# Fitting a nanobody to an EfeO-type cupredoxin-like protein

The target is an EfeO-type cupredoxin-like domain-containing protein from Gammaproteobacteria. The site spans several strands and their neighboring loops, mixing hydrophobic and charged residues.

Target sequence: MRKFLLPAVAVAVLAGLWWWLKPVSGAPTEPQTRHYRLSFVDGQYQGPETLTAYQGDTVQFDVFSDQDDAMHVHGYEKHLVLPSGATAVLRFTAENSGRFMLELHGSDLQFGALEVYPRR

Starting nanobody: QVQLQESGGGLVQPGGSLRLSCAASGFTISTVEMSWVRQAPGEGREWVSSIESDDGDTYYDDSVKGRFTIARDNVKNTLYLLMDSLKSDDTAVYYCTTIYYDSATGKYRLVWGQGTQVTVSS

Modelled complex:
């Protein structure tokens, strides 16, 4: 009864299968476009501090600033010129999962983060 | 010195076409994001189009999508805006712009060209 080597192997196989097969709860099954509106007025950010997407999503930022500035998406290394008083658009595919800092270069303001969750 | 110089503007009829050029000096345009911005008389600035550095992804304001094409020529170090099916609403001064890291100040700032006038008139 305790001579079966199968219990230890079965536990290891089930643990590996559980880890490999456990679902990523809440993930959509197909890529979506995530549309974010970001606003900078009087040196203050008006928008969410954390923006979320899933790997493979298209992320679109519509960005307004009342001053000349530039936005940087760290990790993806995307830059966007922000002309004073206009809304500029940045759009890209979020191919990498992780947490990526969002910054304005002219204002030297780290205003938030893009969190990209894995997709199965 | 980092400089941008626009050219190619002019008077055209509705439905006409123009190609705007932006000659860059002092930096390599393929290493930075480049943008076109326009300003009509009595209006605020309007972002028109951008092209990213590495992958060359392009973006357009909805009002110009399908009519305008942003492109760059890395050999000539020149940015273009190909404008087709022009409308009176496209009348504006067009500027090219980019983000420049000024090593003397340690800060990023926008670099602007002088602008080129586009007038669409019937």

All structures and binding outcomes here are computed rather than measured. Numbering runs sequentially along each chain, without an antibody scheme. Substitutions are always in the binder, and the starting nanobody is the first running best.

## Mutant 1

Problem: Binder Glu33 (CDR1) rests on target His79, Leu80 and Val81, and binder Tyr108 (CDR3) on target His105. Does p.Glu33Ser + p.Tyr108Ser weaken or strengthen the predicted grip?

Solution: It weakens it. No reliable complex emerges; the small serines may leave packing gaps.

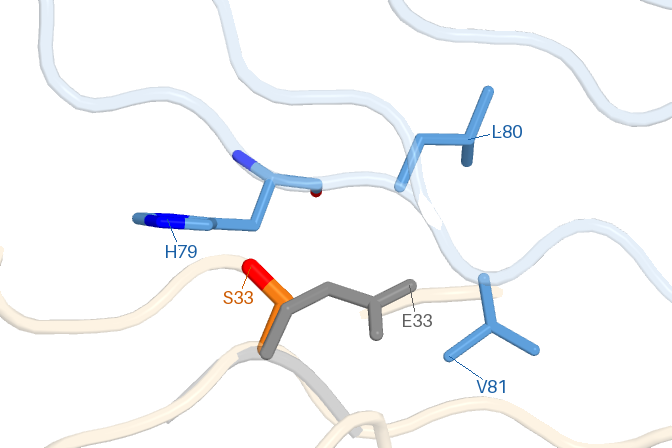
Overlaid on the earlier pose, p.Glu33Ser (old side chain gray, new orange) appears with target His79, Leu80 and Val81 (blue). The close-ups each come from a single predicted structure, whose polar contacts are dashed; the discussion ignores those that don't recur across predictions.

## Mutant 2

Problem: The pair p.Glu33Asp + p.Tyr108Trp shortens the acid beside target His79 and enlarges the ring on target His105. Is this bad news for predicted binding?

Solution: Yes, it is bad news. The binder's placement is uncertain, and neither substitution can be singled out.

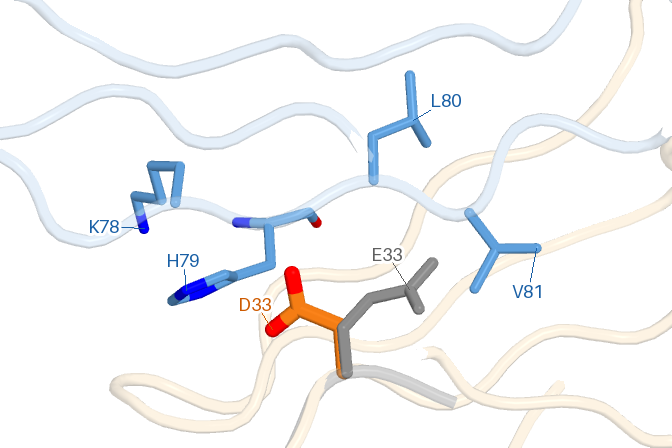
Overlaid on the earlier pose, p.Glu33Asp appears with target His79, Leu80 and Val81.

## Mutant 3

Problem: Binder Ser50 (CDR2) grazes target Leu80, while binder Thr97 (CDR3) lies against target Val81. Is modelled binding impaired by p.Ser50Val + p.Thr97Val?

Solution: No, it is roughly preserved, and the running best stays. Binder Val97 keeps the contact with target Val81, while binder Val50 only brushes target Val89. Binder Glu33 and Tyr59 lose target Leu80 and Leu90, respectively, perhaps offsetting any hydrophobic gain.

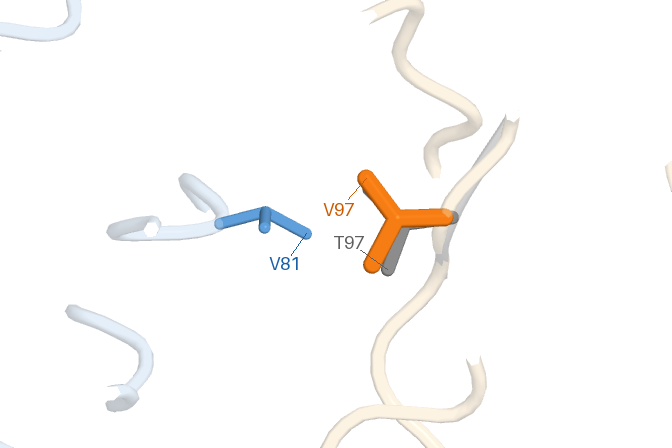
The substitution p.Thr97Val is shown with target Val81.

## Mutant 4

Problem: Binder Ser35 (CDR1) and Ser50 skim target Val81 and Leu80, respectively. Binder Tyr59 (CDR2) lies on target Leu90 and Arg91, hydrogen bonding to the latter's backbone, and binder Tyr108 meets target His105. Would p.Ser35Ile + p.Ser50Arg + p.Tyr59Arg + p.Tyr108Phe be expected to raise or lower binding?

Solution: Lower it greatly, most likely. There is no dependable pose, but target Arg91 could repel the added arginines.

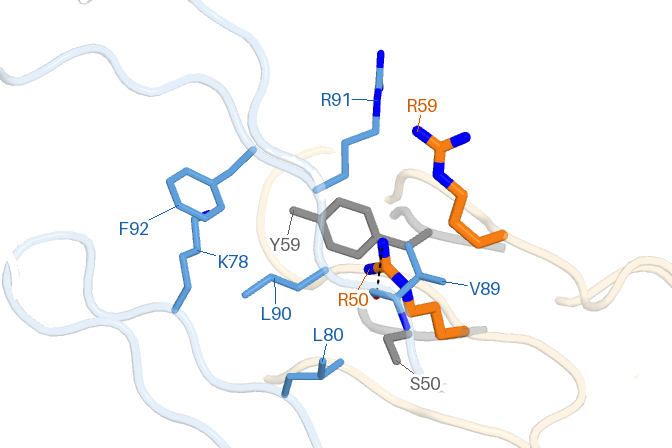
The substitutions p.Tyr59Arg + p.Ser50Arg are shown with target Leu80, Leu90 and Arg91.

## Mutant 5

Problem: In CDR2, Asp55 forms a salt bridge with target Lys78, while binder Glu52 lightly touches target Lys78, His79 and Leu90. Binder Ser50 and Thr98 (CDR3) graze target Leu80 and Val81, respectively. Does p.Ser50Trp + p.Glu52Asn + p.Asp55Trp + p.Thr98Phe reduce predicted affinity?

Solution: Yes, sharply. The new contacts are uncertain, but adding three bulky aromatics while removing two acids near a lysine plausibly spoils both shape and charge.

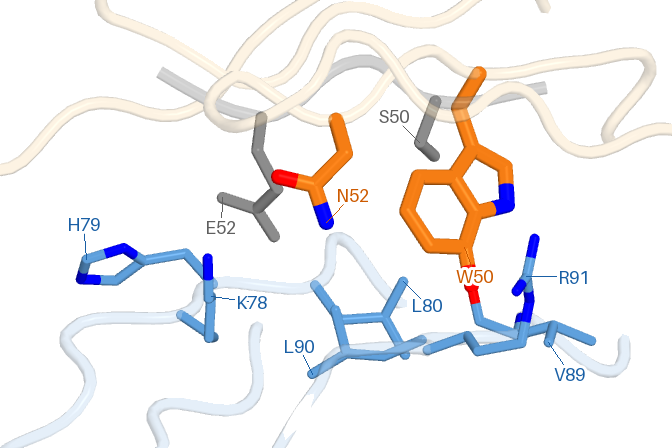
The substitutions p.Ser50Trp + p.Glu52Asn are shown with target Lys78, His79 and Leu80.

## Mutant 6

Problem: In CDR3, Thr97 and Leu110 share target Val81, and the leucine also touches target Asp68 and Asp69. With p.Thr97Met + p.Leu110Trp, is the binder predicted to hold on any differently?

Solution: Yes, its predicted hold is far weaker. No trustworthy pose results; the two larger side chains may crowd each other around target Val81.

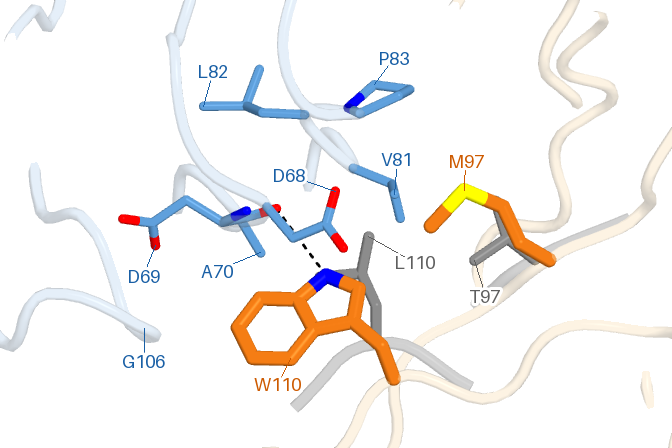
The substitutions p.Leu110Trp + p.Thr97Met are shown with target Asp68, Val81 and Pro83.

## Mutant 7

Problem: Binder Asp55 pairs with target Lys78, and binder Tyr59 lies along target Leu90 and Arg91. Target Val81 meets binder Leu110 and, faintly, binder Thr98. Does p.Asp55Tyr + p.Tyr59Ser + p.Thr98Leu + p.Leu110Arg weaken or strengthen the computed grip?

Solution: It weakens it greatly, leaving the pose unresolved. Giving up a salt bridge, an aromatic ring and a hydrophobic contact together is probably too costly.

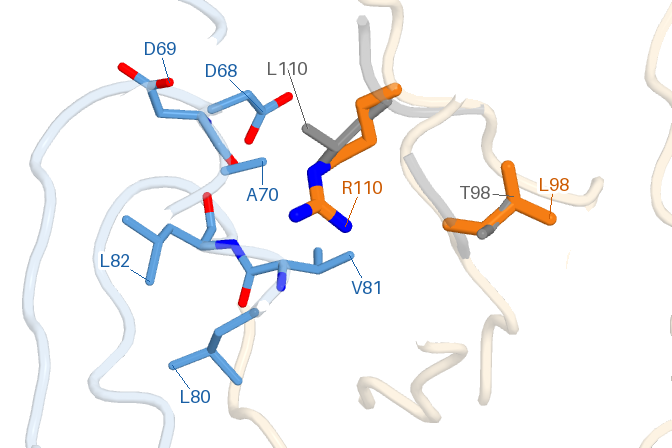
Overlaid on the earlier pose, p.Leu110Arg + p.Thr98Leu appears with target Asp68, Asp69 and Val81.

## Mutant 8

Problem: Binder Leu110 sits against target Asp68, Asp69 and Val81. Is p.Leu110Lys, which puts a positive charge there, bad news for predicted binding?

Solution: Yes, very bad news. The binder cannot be placed reliably. Despite the nearby acids, this position seems to need nonpolar packing against target Val81 more than an opposite charge.

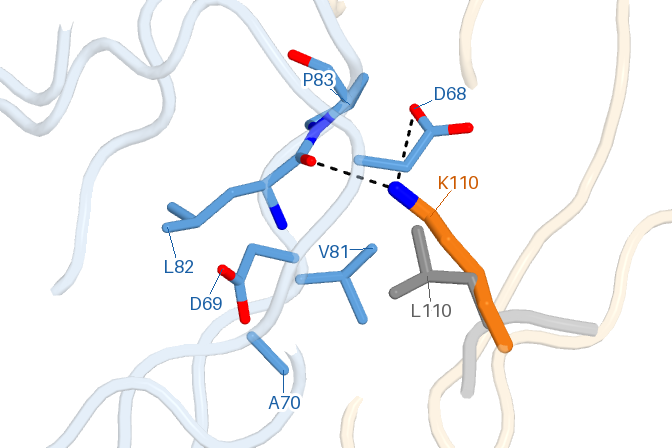
The substitution p.Leu110Lys is shown with target Asp68, Asp69 and Val81.

## Mutant 9

Problem: Binder Ser35 and Glu52 make only glancing contacts. Binder Asp57 (CDR2) forms a salt bridge with target Lys78, and binder Ile99 (CDR3) covers target Ala70, His79 and Val81. Is modelled binding impaired by p.Ser35Gln + p.Glu52Arg + p.Asp57Gln + p.Ile99Val?

Solution: Yes, severely. The geometry is uncertain, but a more positive CDR2 probably suits target Lys78 poorly.

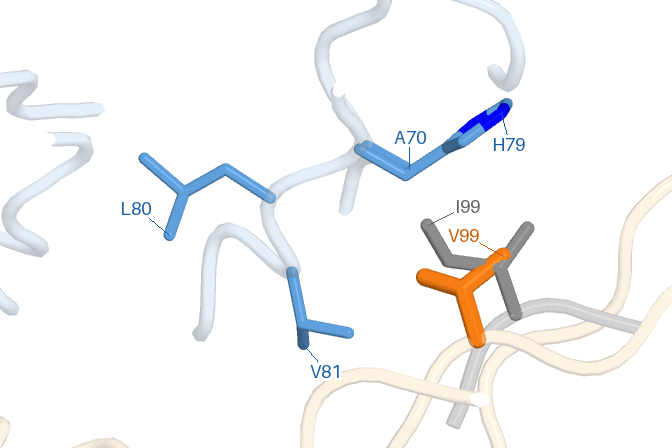
The substitution p.Ile99Val is shown with target Ala70, His79 and Val81.

## Mutant 10

Problem: On its own, p.Asp57Gln replaces a salt-bridge partner of target Lys78 with a neutral amide. Would it be expected to raise or lower binding?

Solution: Lower it, most likely. No clear pose emerges, but this isolated change suggests that the charge pair matters even with binder Asp55 present.

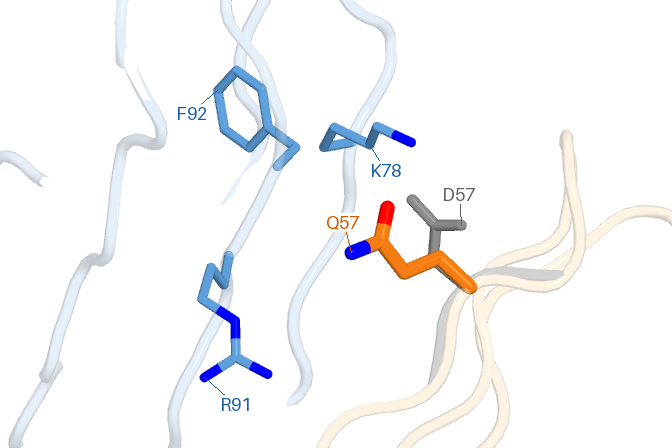
Overlaid on the earlier pose, p.Asp57Gln appears with target Lys78 and Arg91.

## Mutant 11

Problem: Binder Glu52 brushes target Lys78, His79 and Leu90, and binder Tyr59 rests on target Leu90 and Arg91. Does p.Glu52Tyr + p.Tyr59Lys reduce predicted affinity?

Solution: Yes, by a wide margin. Without a credible pose, one guess is that losing an acid and adding a lysine is unfavorable near target Lys78 and Arg91.

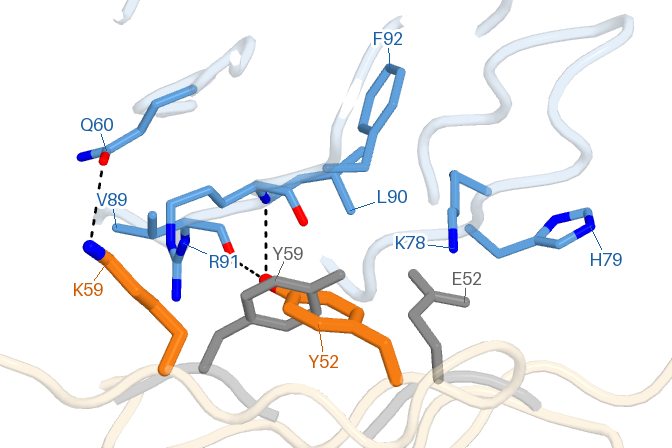
The substitutions p.Tyr59Lys + p.Glu52Tyr are shown with target Lys78, Leu90 and Arg91.

## Mutant 12

Problem: Binder Glu33 lies across target His79, Leu80 and Val81, and binder Tyr108 against target His105. With p.Glu33Thr + p.Tyr108Ser, is the binder predicted to hold on any differently?

Solution: Yes, its predicted hold drops steeply. Mutant 1 differs only in having serine at position 33 and suffers less, so threonine's branch may fit badly, though no reliable structure confirms this.

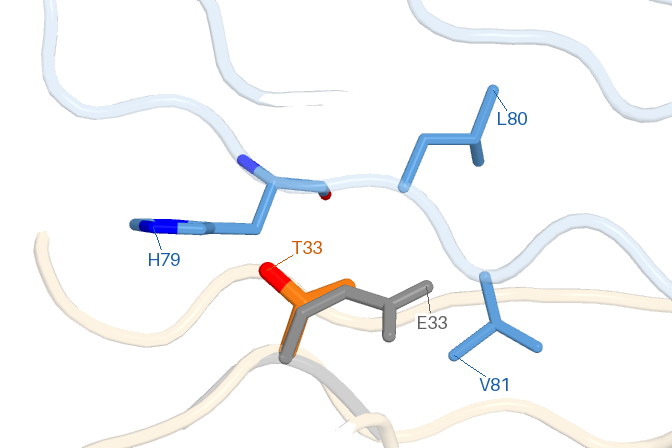
Overlaid on the earlier pose, p.Glu33Thr appears with target His79, Leu80 and Val81.

## Mutant 13

Problem: Binder Ser50 just reaches target Leu80, and binder Thr97 leans on target Val81. Does p.Ser50Gln + p.Thr97Ile weaken or strengthen the predicted grip?

Solution: It strengthens it greatly, and this mutant becomes the running best. Binder Gln50 hydrogen bonds to the backbone of target His79 and Val81 and rests against target Leu80. Binder Ile97 covers target Val81 and Pro83. Elsewhere, framework Arg45 gains hydrogen bonds to target Ser84, while binder Glu33 loses target Leu80 and Val81.

Glutamine's amide both donates and accepts hydrogen bonds, which probably suits this exposed strand backbone as the valine of mutant 3 cannot. Isoleucine adds hydrophobic reach, and the two contributions cannot be separated.

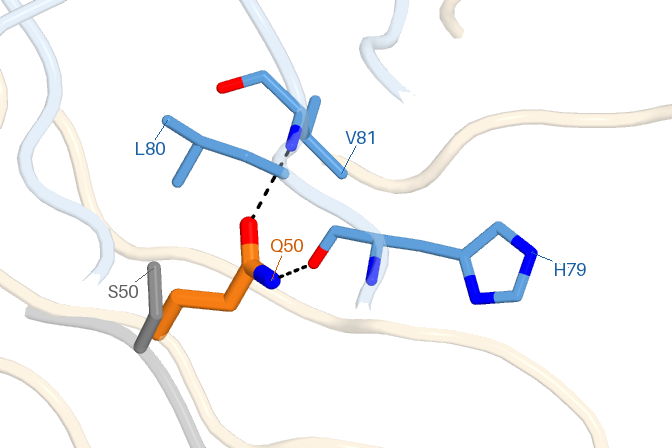
The substitution p.Ser50Gln is shown with target His79, Leu80 and Val81.

## Mutant 14

Problem: The ring of binder Tyr108 lies against target His105. Is p.Tyr108Leu bad news for predicted binding?

Solution: No, it is good news, and the substitution joins the running best. Binder Leu108 touches target Asp69 and Gly106 as well as His105, while binder Leu110 gives up target Asp69. Leucine seems to nestle between these residues better than the flat ring does.

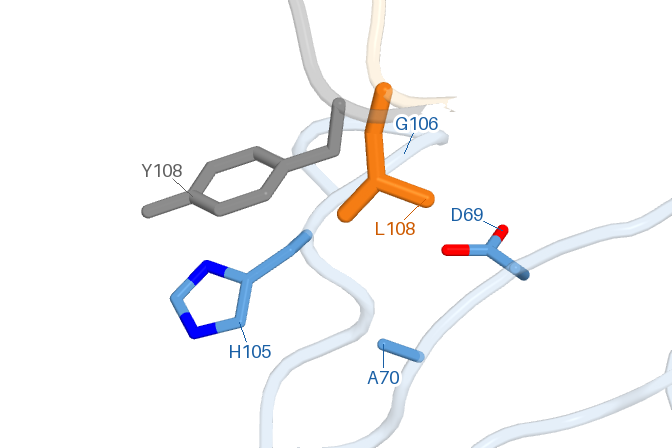
The substitution p.Tyr108Leu is shown with target Asp69, His105 and Gly106.

## Mutant 15

Problem: Binder Asp54 (CDR2) has no consistent partner, and binder Ile99 now meets target Ala70 and Val81. Binder Leu108 covers target Asp69, His105 and Gly106, and binder Leu110 covers target Asp68, Val81 and Pro83. Is modelled binding impaired by p.Asp54Gly + p.Ile99Trp + p.Leu108Ser + p.Leu110Tyr?

Solution: Yes, it is impaired. Binder Trp99 reaches target Asp69, Ala70, His105 and Gly106 but leaves Val81. Binder Tyr110 keeps the leucine's partners and hydrogen bonds to the backbone of target Leu82. Binder Gly54 and Ser108 make no lasting contact, and framework Trp112 loses target Pro83. The lost packing apparently outweighs the gains.

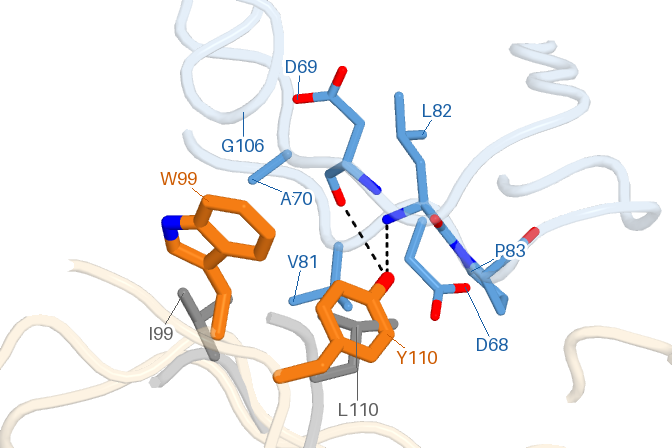
The substitutions p.Leu110Tyr + p.Ile99Trp are shown with target Ala70, Val81, Leu82 and Pro83.

## Mutant 16

Problem: Binder Gln50 bonds to the backbone of target His79 and Val81, and binder Leu110 rests on target Asp68, Val81 and Pro83. Relative to the running best, would p.Gln50Tyr + p.Leu110Arg be expected to raise or lower binding?

Solution: Lower it greatly, most likely. Binder Tyr50 lies on target Leu80 and Val81 but keeps only the backbone bond to target His79, and binder Arg110 retains only target Asp68. Binder Trp47 and Ile97 lose target Pro83 and Val81, respectively. Eroding this hydrophobic patch probably costs more than is recovered through gains such as a salt bridge from binder Glu52 to target Lys78.

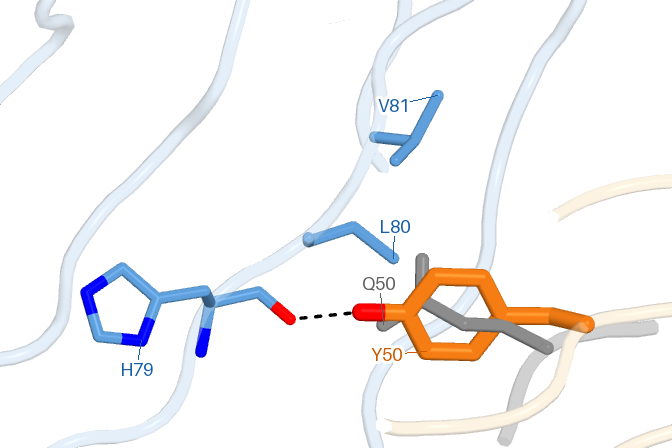
The substitution p.Gln50Tyr is shown with target His79, Leu80 and Val81.

## Mutant 17

Problem: Binder Glu33 now touches only target His79. Binder Tyr59 lies on target Leu90 and Arg91 without its original hydrogen bond, binder Ile99 meets target Ala70 and Val81, and binder Tyr100 (CDR3) has no regular partner. Does p.Glu33Pro + p.Tyr59Gln + p.Ile99Tyr + p.Tyr100Phe reduce predicted affinity?

Solution: No, it raises it, and all four substitutions are kept. Binder Pro33 sits on target Val81, and binder Gln59 keeps the tyrosine's partners while restoring the backbone bond to target Arg91. Binder Tyr99 preserves the isoleucine's contacts, binder Phe100 stays unengaged, and binder Glu52 gains a hydrogen bond to target His79. The added bonds and nonpolar cover may explain the gain, but no single substitution can claim it.

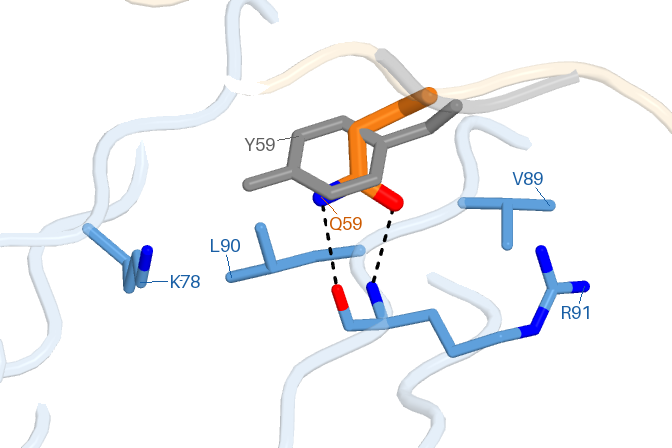
The substitution p.Tyr59Gln is shown with target Leu90 and Arg91.

## What the predictions favor

Mutant 17, which also carries the substitutions of mutants 13 and 14, is the overall best. It has a confidently modelled interface and is predicted to bind far better than the start.

Final sequence: QVQLQESGGGLVQPGGSLRLSCAASGFTISTVPMSWVRQAPGEGREWVSQIESDDGDTQYDDSVKGRFTIARDNVKNTLYLLMDSLKSDDTAVYYCITYFYDSATGKLRLVWGQGTQVTVSS

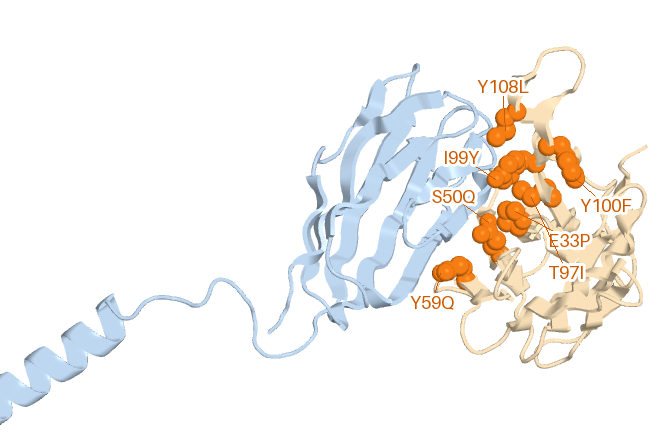
The whole final complex shows the target in pale blue, the binder in pale orange and side chains changed from the start as orange spheres.

The predictions favor hydrophobic cover over target Val81 and Pro83, supplied by binder Pro33, Ile97, Tyr99 and Leu110 with framework Val37, Trp47 and Trp112. Beside target His105, they prefer leucine to tyrosine at binder position 108.

They also favor polar side chains that reach the target's backbone: binder Gln50 to target His79 and Val81, binder Glu52 to target His79, binder Gln59 to target Arg91, and binder Arg45 to target Ser84. Salt bridges complete the fit, joining binder Asp55 and Asp57 to target Lys78, binder Arg45 to target Asp68, and binder Asp62 to target Arg91.

The clearest things to avoid in the binder are a positive charge at position 110 and loss of the acid at 57. Combined mutants argue more tentatively against positive charges at 50, 52 and 59, large aromatics at 50 and 110, and serine at 108.